# Designing a minibinder for a gammaproteobacterial thioesterase

Target, a thioesterase from Gammaproteobacteria: MIREIIRSVVLNKRNKMSKRFQRVPFMSGIKRSFRVGLTDIDFNMHINNSRYMVFMERARWDHPVQTGTWDVMLKEKLNFIVAGIEMGYIREIRFGKKFHVESRYLGWDEKYFYLEQRFVADGKIHAYGLVKAVFLQHGKIALPDDAAKILGITHAPDALPEHMQLWKRLGVAKREYSLPTPTNNTEKKHAA

Starting binder: DDDDDDDDATYKLVTPQLAPQFPGQKVTEEELEQYVLDQVRDDLDDDDIAILLKFLRKVFKRMQ

Co-folded model of the target and the binder:
């Protein structure tokens, strides 16, 4: 965490000084490059599955830097909190391999922002992640429409793609099957 | 040129992340710099390192 905070502060300062910096539009997607190191691999010399989450987090820290939203998020105390991740592992990434993580917001609904994160090496997808998250503002859950305004997004969100819609429904079904319900009135909540 | 544009919010974000590493002791500027460089060196080029060191001098001042 401290690594990504410090890096983001430094790069944001550099970007403000640079004549060459061009903001990536918030919704168009950013890329961040990595190389597989010794701390990232397991016995088989490929990225350990748990390390994918680390690269995803590191890549997400770069999103406000590349989109030029770092300062407004800091000033408005707008914090991104992951509420769920879905992962598909397609091809292993070997030790020493250079790859990038693509991070792209797909849209939001009344509760969550939705992202996709793709691990790409040599023009091929090696892993695919879906992320849902909330923004906190001043430590309290912010409505996605309000967070979008703070971030300078002036349009309504596009409809989420079908696979994201299915993931939302899966989340509902899992909670109804597996997780305890709030203590207020459980019969009422199951009717939704 | 960032000396007068550093937001108080930036220091409020960064300083708590560093202070627990040096509990109950005065840290030297060199100790702070080395600790941070060990965390981020591989992600920054020489020009970025210069920006980092300039920023860390201001962070060190606030930790005093």
């Amino acid at each position: 965490m401290i690594r990504e905070i410090i890096r983001s502060v430094v790069l944001n300062k550099r970007n403000k000084m640079s004549k060459r910096f061009q903001r990536v539009p918030f919704m168009s997607g950013i890329k961040r490059s990595f190389r597989v190191g010794l701390t990232d691999i397991d016995f088989n010399m490929h990225i350990n599955n748990s390390r994918y989450m680390v690269f995803m987090e590191r890549a997400r820290w770069d999103h406000p830097v590349q989109t030029g939203t770092w300062d407004v998020m800091l000033k408005e105390k707008l914090n991104f909190i992951v509420a769920g991740i879905e992962m598909g592992y397609i091809r292993e990434i070997r030790f020493g391999k250079k790859f990038h993580v693509e991070s792209r917001y797909l849209g939001w609904d009344e509760k969550y922002f939705y992202l996709e994160q793709r691990f790409v090496a040599d023009g091929k997808i090696h892993a695919y992640g879906l992320v849902k998250a909330v923004f906190l503002q001043h430590g309290k859950i912010a409505l996605p429409d309000d967070a979008a305004k703070i971030l300078g997004i002036t349009h309504a969100p596009d409809a989420l793609p079908e696979h994201m819609q299915l993931w939302k429904r899966l989340g509902v079904a899992k909670r109804e099957y597996s997780l305890p319900t709030p203590t207020n009135n459980t019969e009422k909540k199951h009717a939704a | 040129d960032d000396d007068d544009d550093d937001d108080d919010a930036t220091y409020k974000l960064v300083t708590p992340q560093l202070a627990p590493q040096f509990p109950g002791q005065k840290v030297t500027e060199e100790e702070l710099e080395q600790y941070v460089l060990d965390q981020v060196r591989d992600d920054l080029d020489d020009d970025d390192i210069a920006i980092l060191l300039k920023f860390l001098r201001k962070v060190f001042k606030r930790m005093q």

All structures here are computed rather than measured, so read every binding effect as a prediction.

## Mutant 1

Problem: If we introduce A9Y+I51V, should we expect the starting binder to improve?

Solution: No, expect a steep decline. Binder Ala9 originally rests against target Leu74, and Ile51 against target Val10, Lys13, Arg14 and Met17. The mutant has no reliable pose. Tyrosine may crowd the first site, or valine underfill the second.

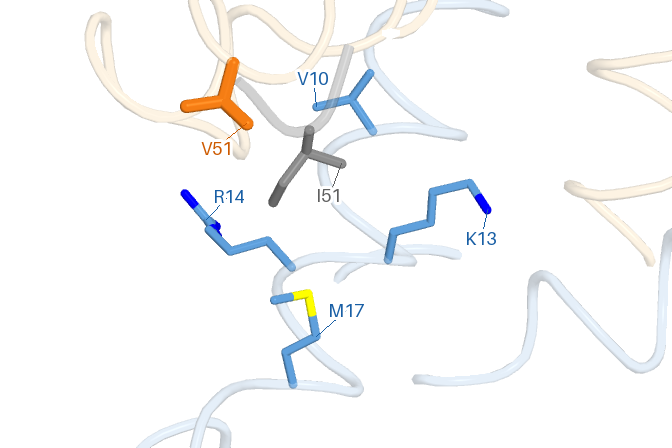
I51V overlaid on the earlier pose near Val10, Lys13, Arg14 and Met17, with the old side chain gray, the new orange and target residues blue. Each close-up shows one of several predicted models, with close polar atoms joined by dashes; a bond that most other predictions lack is treated as absent in the text.

## Mutant 2

Problem: True or false: D6S+L13I+F55Y would boost predicted affinity.

Solution: False; it falls sharply, and the binder's placement becomes uncertain. The mutations remove Asp6's salt bridge to target Lys13, reshape Leu13 against target Ile5, Trp70 and Leu74, and add a hydroxyl to Phe55 beside target Val9. Any could be responsible.

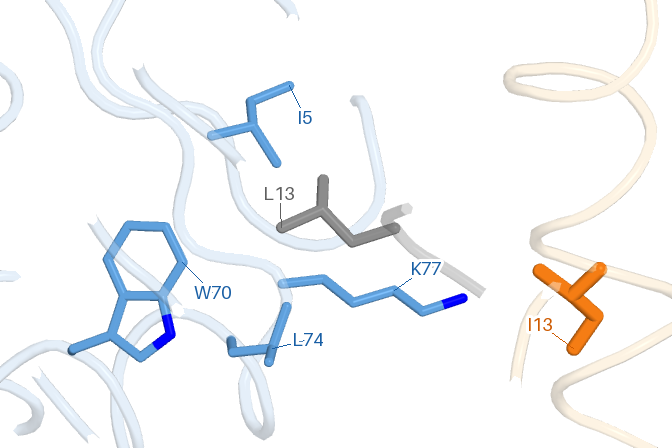
L13I overlaid on the earlier pose near target Ile5, Trp70 and Leu74.

## Mutant 3

Problem: Is Q17N+Q39L bad news for binding?

Solution: No, good news: predicted binding rises, and this becomes the working design. The shorter Asn17 still lies against target Ile2 and Ile5, while Leu39 retains a backbone hydrogen bond to target Arg3. These unchanged contacts explain neither the gain nor which mutation supplies it.

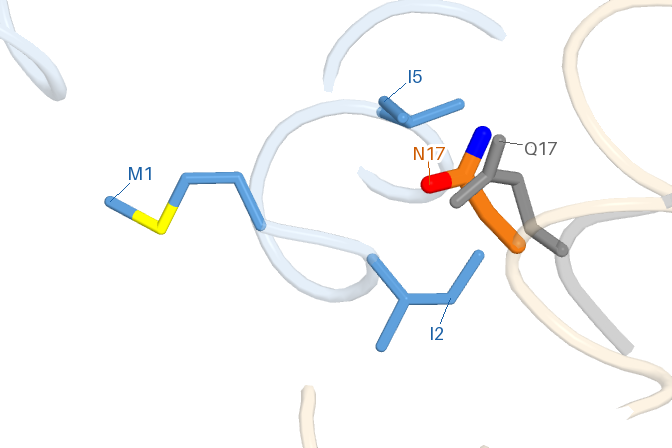
Q17N beside target Met1, Ile2 and Ile5.

## Mutant 4

Problem: Does D5A+D6G make the working design stickier?

Solution: No, it is modelled as less sticky. Asp5 only grazes target Lys13 and Lys16, but Asp6 forms a salt bridge with Lys13. Neither replacement holds a contact, and binder Asn17 loses target Ile2. Glycine may loosen the first helix, compounding the loss of charge.

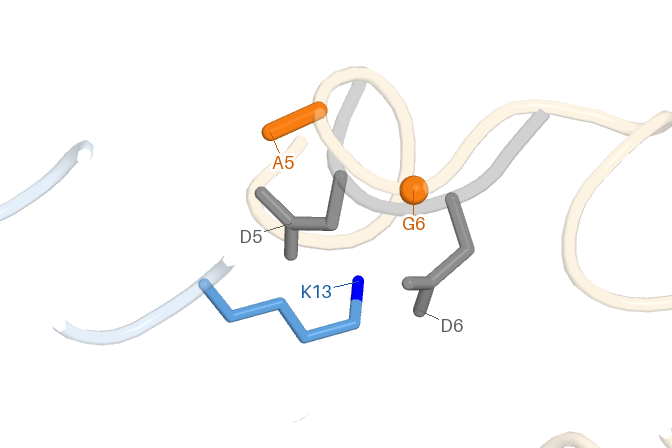
D5A+D6G near target Lys13.

## Mutant 5

Problem: Would D5E+L44Q+D48Q hurt how the binder sticks?

Solution: Yes, it is predicted to hurt badly, leaving no dependable pose. Asp5 is peripheral, but loop residue Leu44 covers target Val10 and Leu11, and Asp48 pairs with target Arg14. Glutamine plausibly suits neither site, being polar at the first and uncharged at the second.

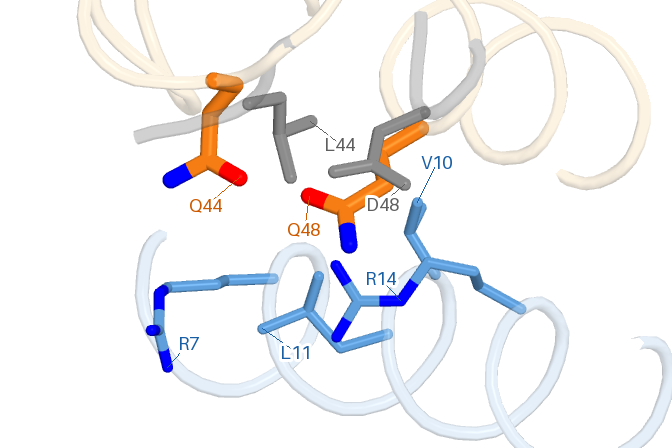
L44Q+D48Q overlaid on the earlier pose near target Val10, Leu11 and Arg14.

## Mutant 6

Problem: Rank A9M+L18Y against the working design: which should bind more strongly?

Solution: The working design, by a wide predicted margin. Its Ala9 meets target Leu74, and its Leu18 meets target Ile2. With both enlarged, no convincing complex emerges. Together with A9Y, this suggests little room at position 9, though neither substitution is tested alone.

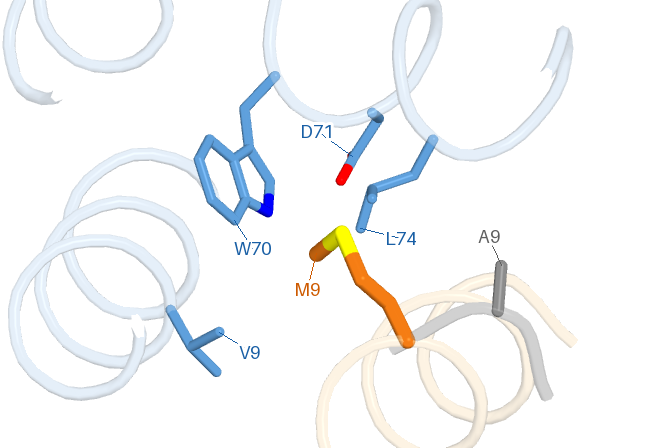
A9M overlaid on the earlier pose near target Trp70, Asp71 and Leu74.

## Mutant 7

Problem: Should we expect D43M+L44F to improve the binder?

Solution: No, expect a large decline and an unresolved pose. Methionine removes Asp43's likely repulsion with target Glu4, but also its salt bridge to target Arg3. Phenylalanine keeps position 44 hydrophobic, yet its ring may fit target Val10 and Leu11 less well than leucine does.

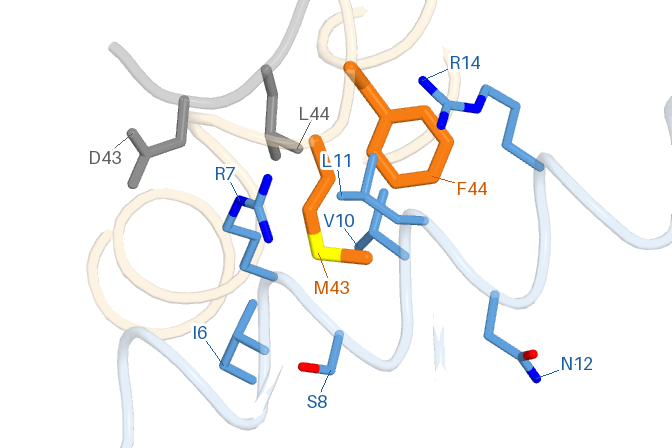
D43M+L44F overlaid on the earlier pose near target Arg7, Val10 and Leu11.

## Mutant 8

Problem: True or false: V36Y+D48Q+F55L would raise predicted affinity.

Solution: False; it drops steeply, with no trustworthy pose. Val36, against target Ile6, becomes much bulkier; Asp48 loses the charge that attracts target Arg14; and Phe55 loses its ring beside target Val9. Their effects cannot be separated.

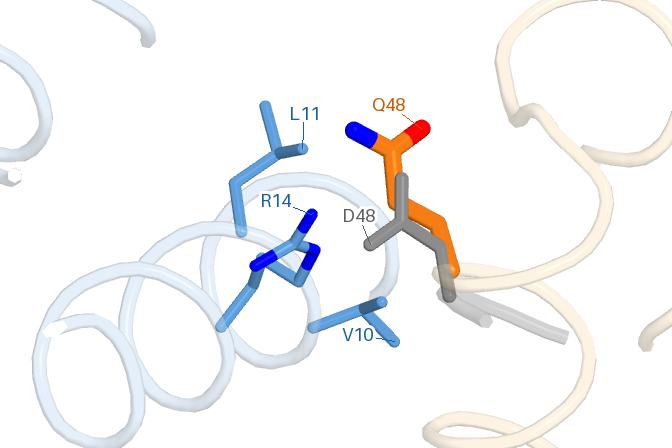
D48Q near target Val10, Leu11 and Arg14.

## Mutant 9

Problem: Is L39E+D48V bad news for binding?

Solution: Yes, predicted binding suffers greatly, and the binder finds no clear position. Leu39's hydrogen bond to target Arg3 involves backbone, so glutamate need not break it. Valine, however, cannot reproduce Asp48's salt bridge to target Arg14, which may contribute.

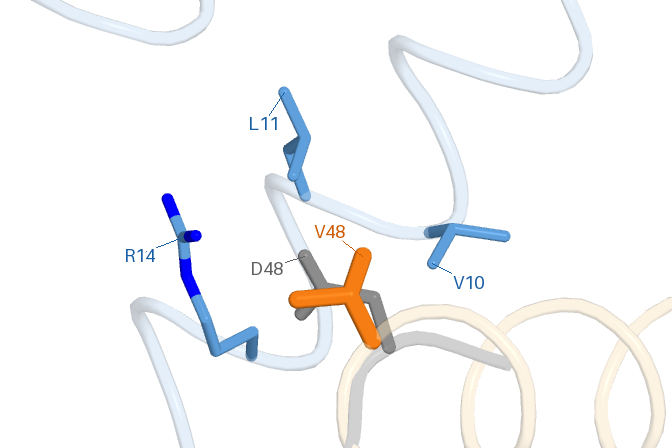
D48V overlaid on the earlier pose near target Val10, Leu11 and Arg14.

## Mutant 10

Problem: Does P16R+L52A+F55M make the binder stickier?

Solution: Yes, it is modelled as stickier and becomes the working design. Met55 keeps phenylalanine's contact with target Val9, while Ala52 only brushes target Val10, which leucine packed against. Arg16 approaches the like-charged target Lys77, whereas proline had no stable contact. Binder Val14 gains target Val9, and Asp7 takes over the target Lys13 salt bridge from Asp6. Removing proline may steady the first helix, and flexible methionine may ease packing, but neither is isolated.

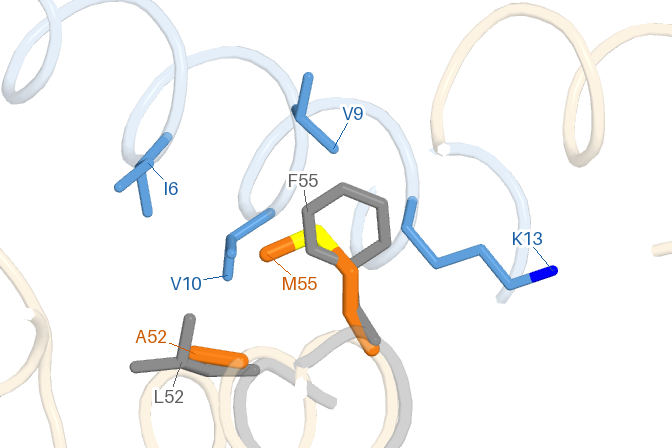
F55M+L52A near target Ile6, Val9, Val10 and Lys13.

## Mutant 11

Problem: Would N17L+L39Y+M55W hurt how the binder sticks?

Solution: Yes, it is predicted to hurt badly. Leu17 adds target Ile2 to its Ile5 contact, Tyr39 hydrogen-bonds to target Arg3 and reaches Ile6, and Trp55 spreads from target Val9 onto Val10 and Lys13. But the pose shifts: binder Leu13, Leu18 and Val40 lose target Ile5, Ile2 and Ile6, respectively. The added bulk seems to displace hydrophobic packing, and new salt bridges to target Arg7 and Arg20 do not compensate.

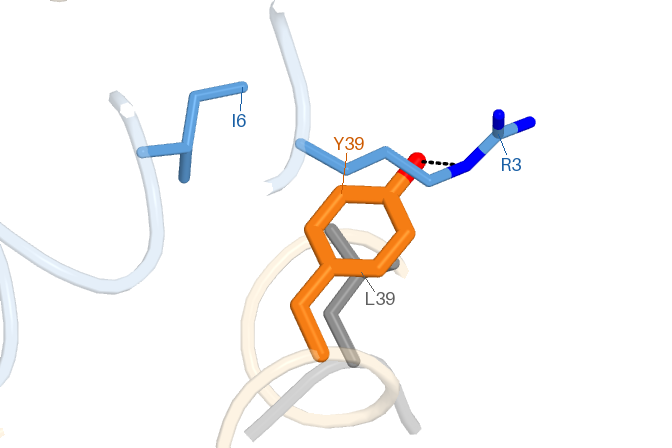
L39Y near target Arg3 and Ile6, with the old binder overlaid on the new pose.

## Mutant 12

Problem: Rank V36Y+D48E against the working design: which should bind more strongly?

Solution: The working design is predicted to be far stronger. Yet Tyr36 still meets target Ile6, Glu48 keeps the salt bridge to target Arg14 and adds Leu11, and binder Ala52 gains target Val10. The contacts do not explain the decline. Tyrosine's bulk or glutamate's extra length may be the cost; preserving the charge is not enough here.

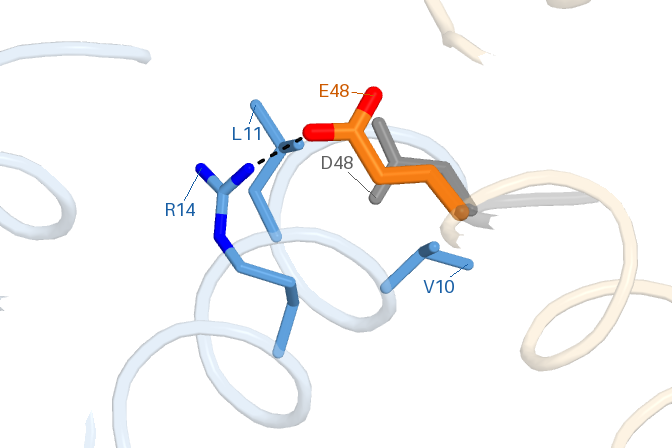
D48E near target Val10, Leu11 and Arg14.

## Mutant 13

Problem: If we introduce D3K+L44Q, should we expect an improvement?

Solution: No, expect a severe decline, without a credible pose. Asp3 has no lasting target contact, which casts suspicion on replacing Leu44 with a polar residue against target Val10 and Leu11. Reversing a charge in the acidic tail could also matter.

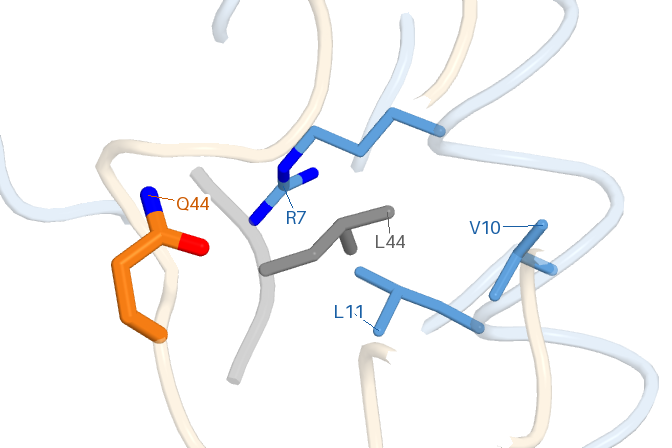
L44Q overlaid on the earlier pose near target Arg7, Val10 and Leu11.

## Mutant 14

Problem: True or false: D6A+T10S would boost predicted affinity.

Solution: True, it goes up, giving a new working design. Asp6 by now pairs with target Lys16 and Lys75 but sits near the like-charged Asp71; Ala6 simply rests against Asp71. Ser10 keeps threonine's contact with target Val9 and adds a hydrogen bond to Trp70. Binder Asp2, Asp3 and Asp4 engage target Lys13 or Lys16, although Leu13 loses target Leu74.

Relieved repulsion and the new bonds may all help. Unlike the earlier serine and glycine at position 6, alanine strongly favors a helix, though those mutants had different accompanying changes.

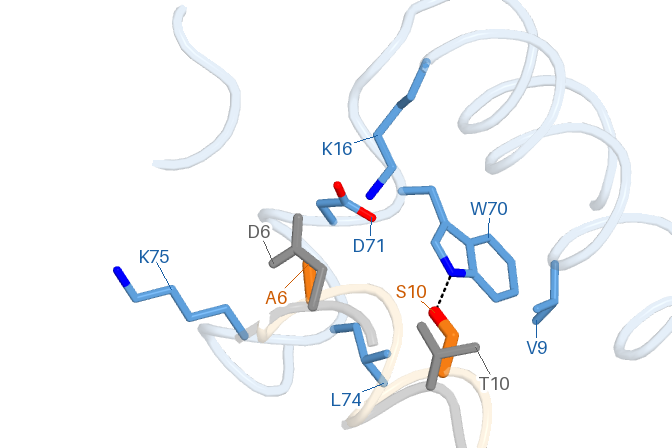
D6A+T10S near target Val9, Lys16, Trp70, Asp71 and Lys75.

## Mutant 15

Problem: Is D43F+D48W bad news for binding?

Solution: Yes, predicted binding suffers heavily, and no well-defined pose remains. Asp43 now forms a salt bridge with target Arg58, and Asp48 with target Arg14. Large, uncharged rings supply neither and may also crowd the interface.

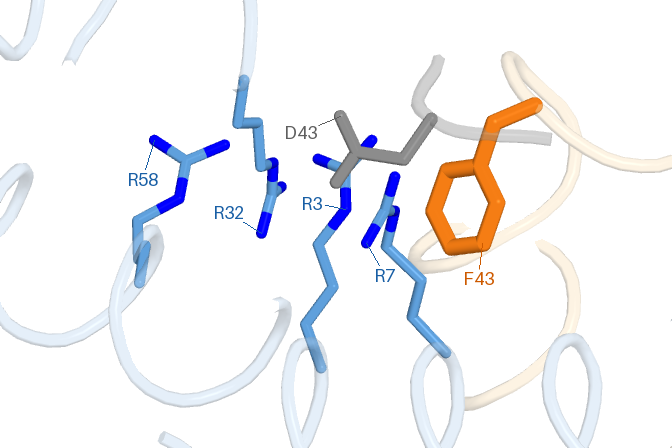
D43F near target Arg3, Arg7, Arg32 and Arg58.

## Mutant 16

Problem: Does D4N+I51Y make the binder stickier?

Solution: No, it is modelled as less sticky. Asn4 avoids the like-charge pairing with target Asp71 but reduces the Lys16 salt bridge to a glancing touch. Tyr51 keeps target Val10 and Lys13 while trading Arg14 for Met17. Binder Asp43 gains a salt bridge to target Arg3, but Asp2 loses target Lys13 and Leu44 loses target Val10. Weaker tail attraction and disturbed packing could both contribute.

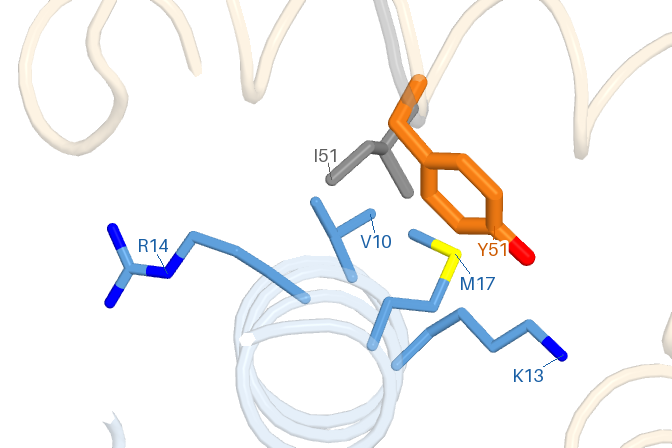
I51Y near target Val10, Lys13, Arg14 and Met17.

## The best design

Mutant 14 is the best overall, carrying D6A+T10S+P16R+Q17N+Q39L+L52A+F55M. It is predicted to bind far better than the starting binder, through a confidently modelled interface.

Final sequence: DDDDDADDASYKLVTRNLAPQFPGQKVTEEELEQYVLDLVRDDLDDDDIAIALKMLRKVFKRMQ

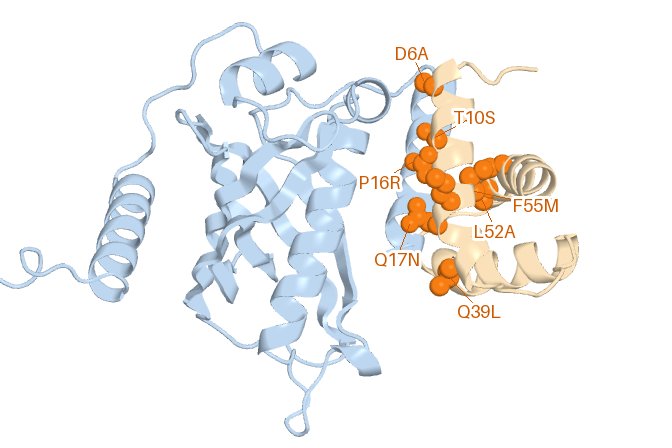
The final complex, with the target pale blue, the binder pale orange and side chains that differ from the start as orange spheres.

## What this target wants

The predictions favor compact or flexible hydrophobic side chains along the target helix bearing Ile2, Ile5, Ile6, Val9, Val10 and Leu11. Binder Leu13, Val14, Leu18, Val36, Val40, Leu44, Ile51 and Met55 supply these, joined by Asn17. Beside target Trp70, Asp71 and Leu74, they favor small residues: Ala6, Ala9 and the hydrogen-bonding Ser10.

They also favor aspartates facing the target's positive charges: binder Asp3, Asp4 and Asp7 toward Lys13 and Lys16, Asp43 toward Arg58, and Asp48 toward Arg14.

The predictions disfavor new aromatic bulk at the interface, glycine at position 6, and replacing Asp43, Leu44 or Asp48, the last even with glutamate. Because every mutant combines mutations, these preferences for individual positions remain inferences.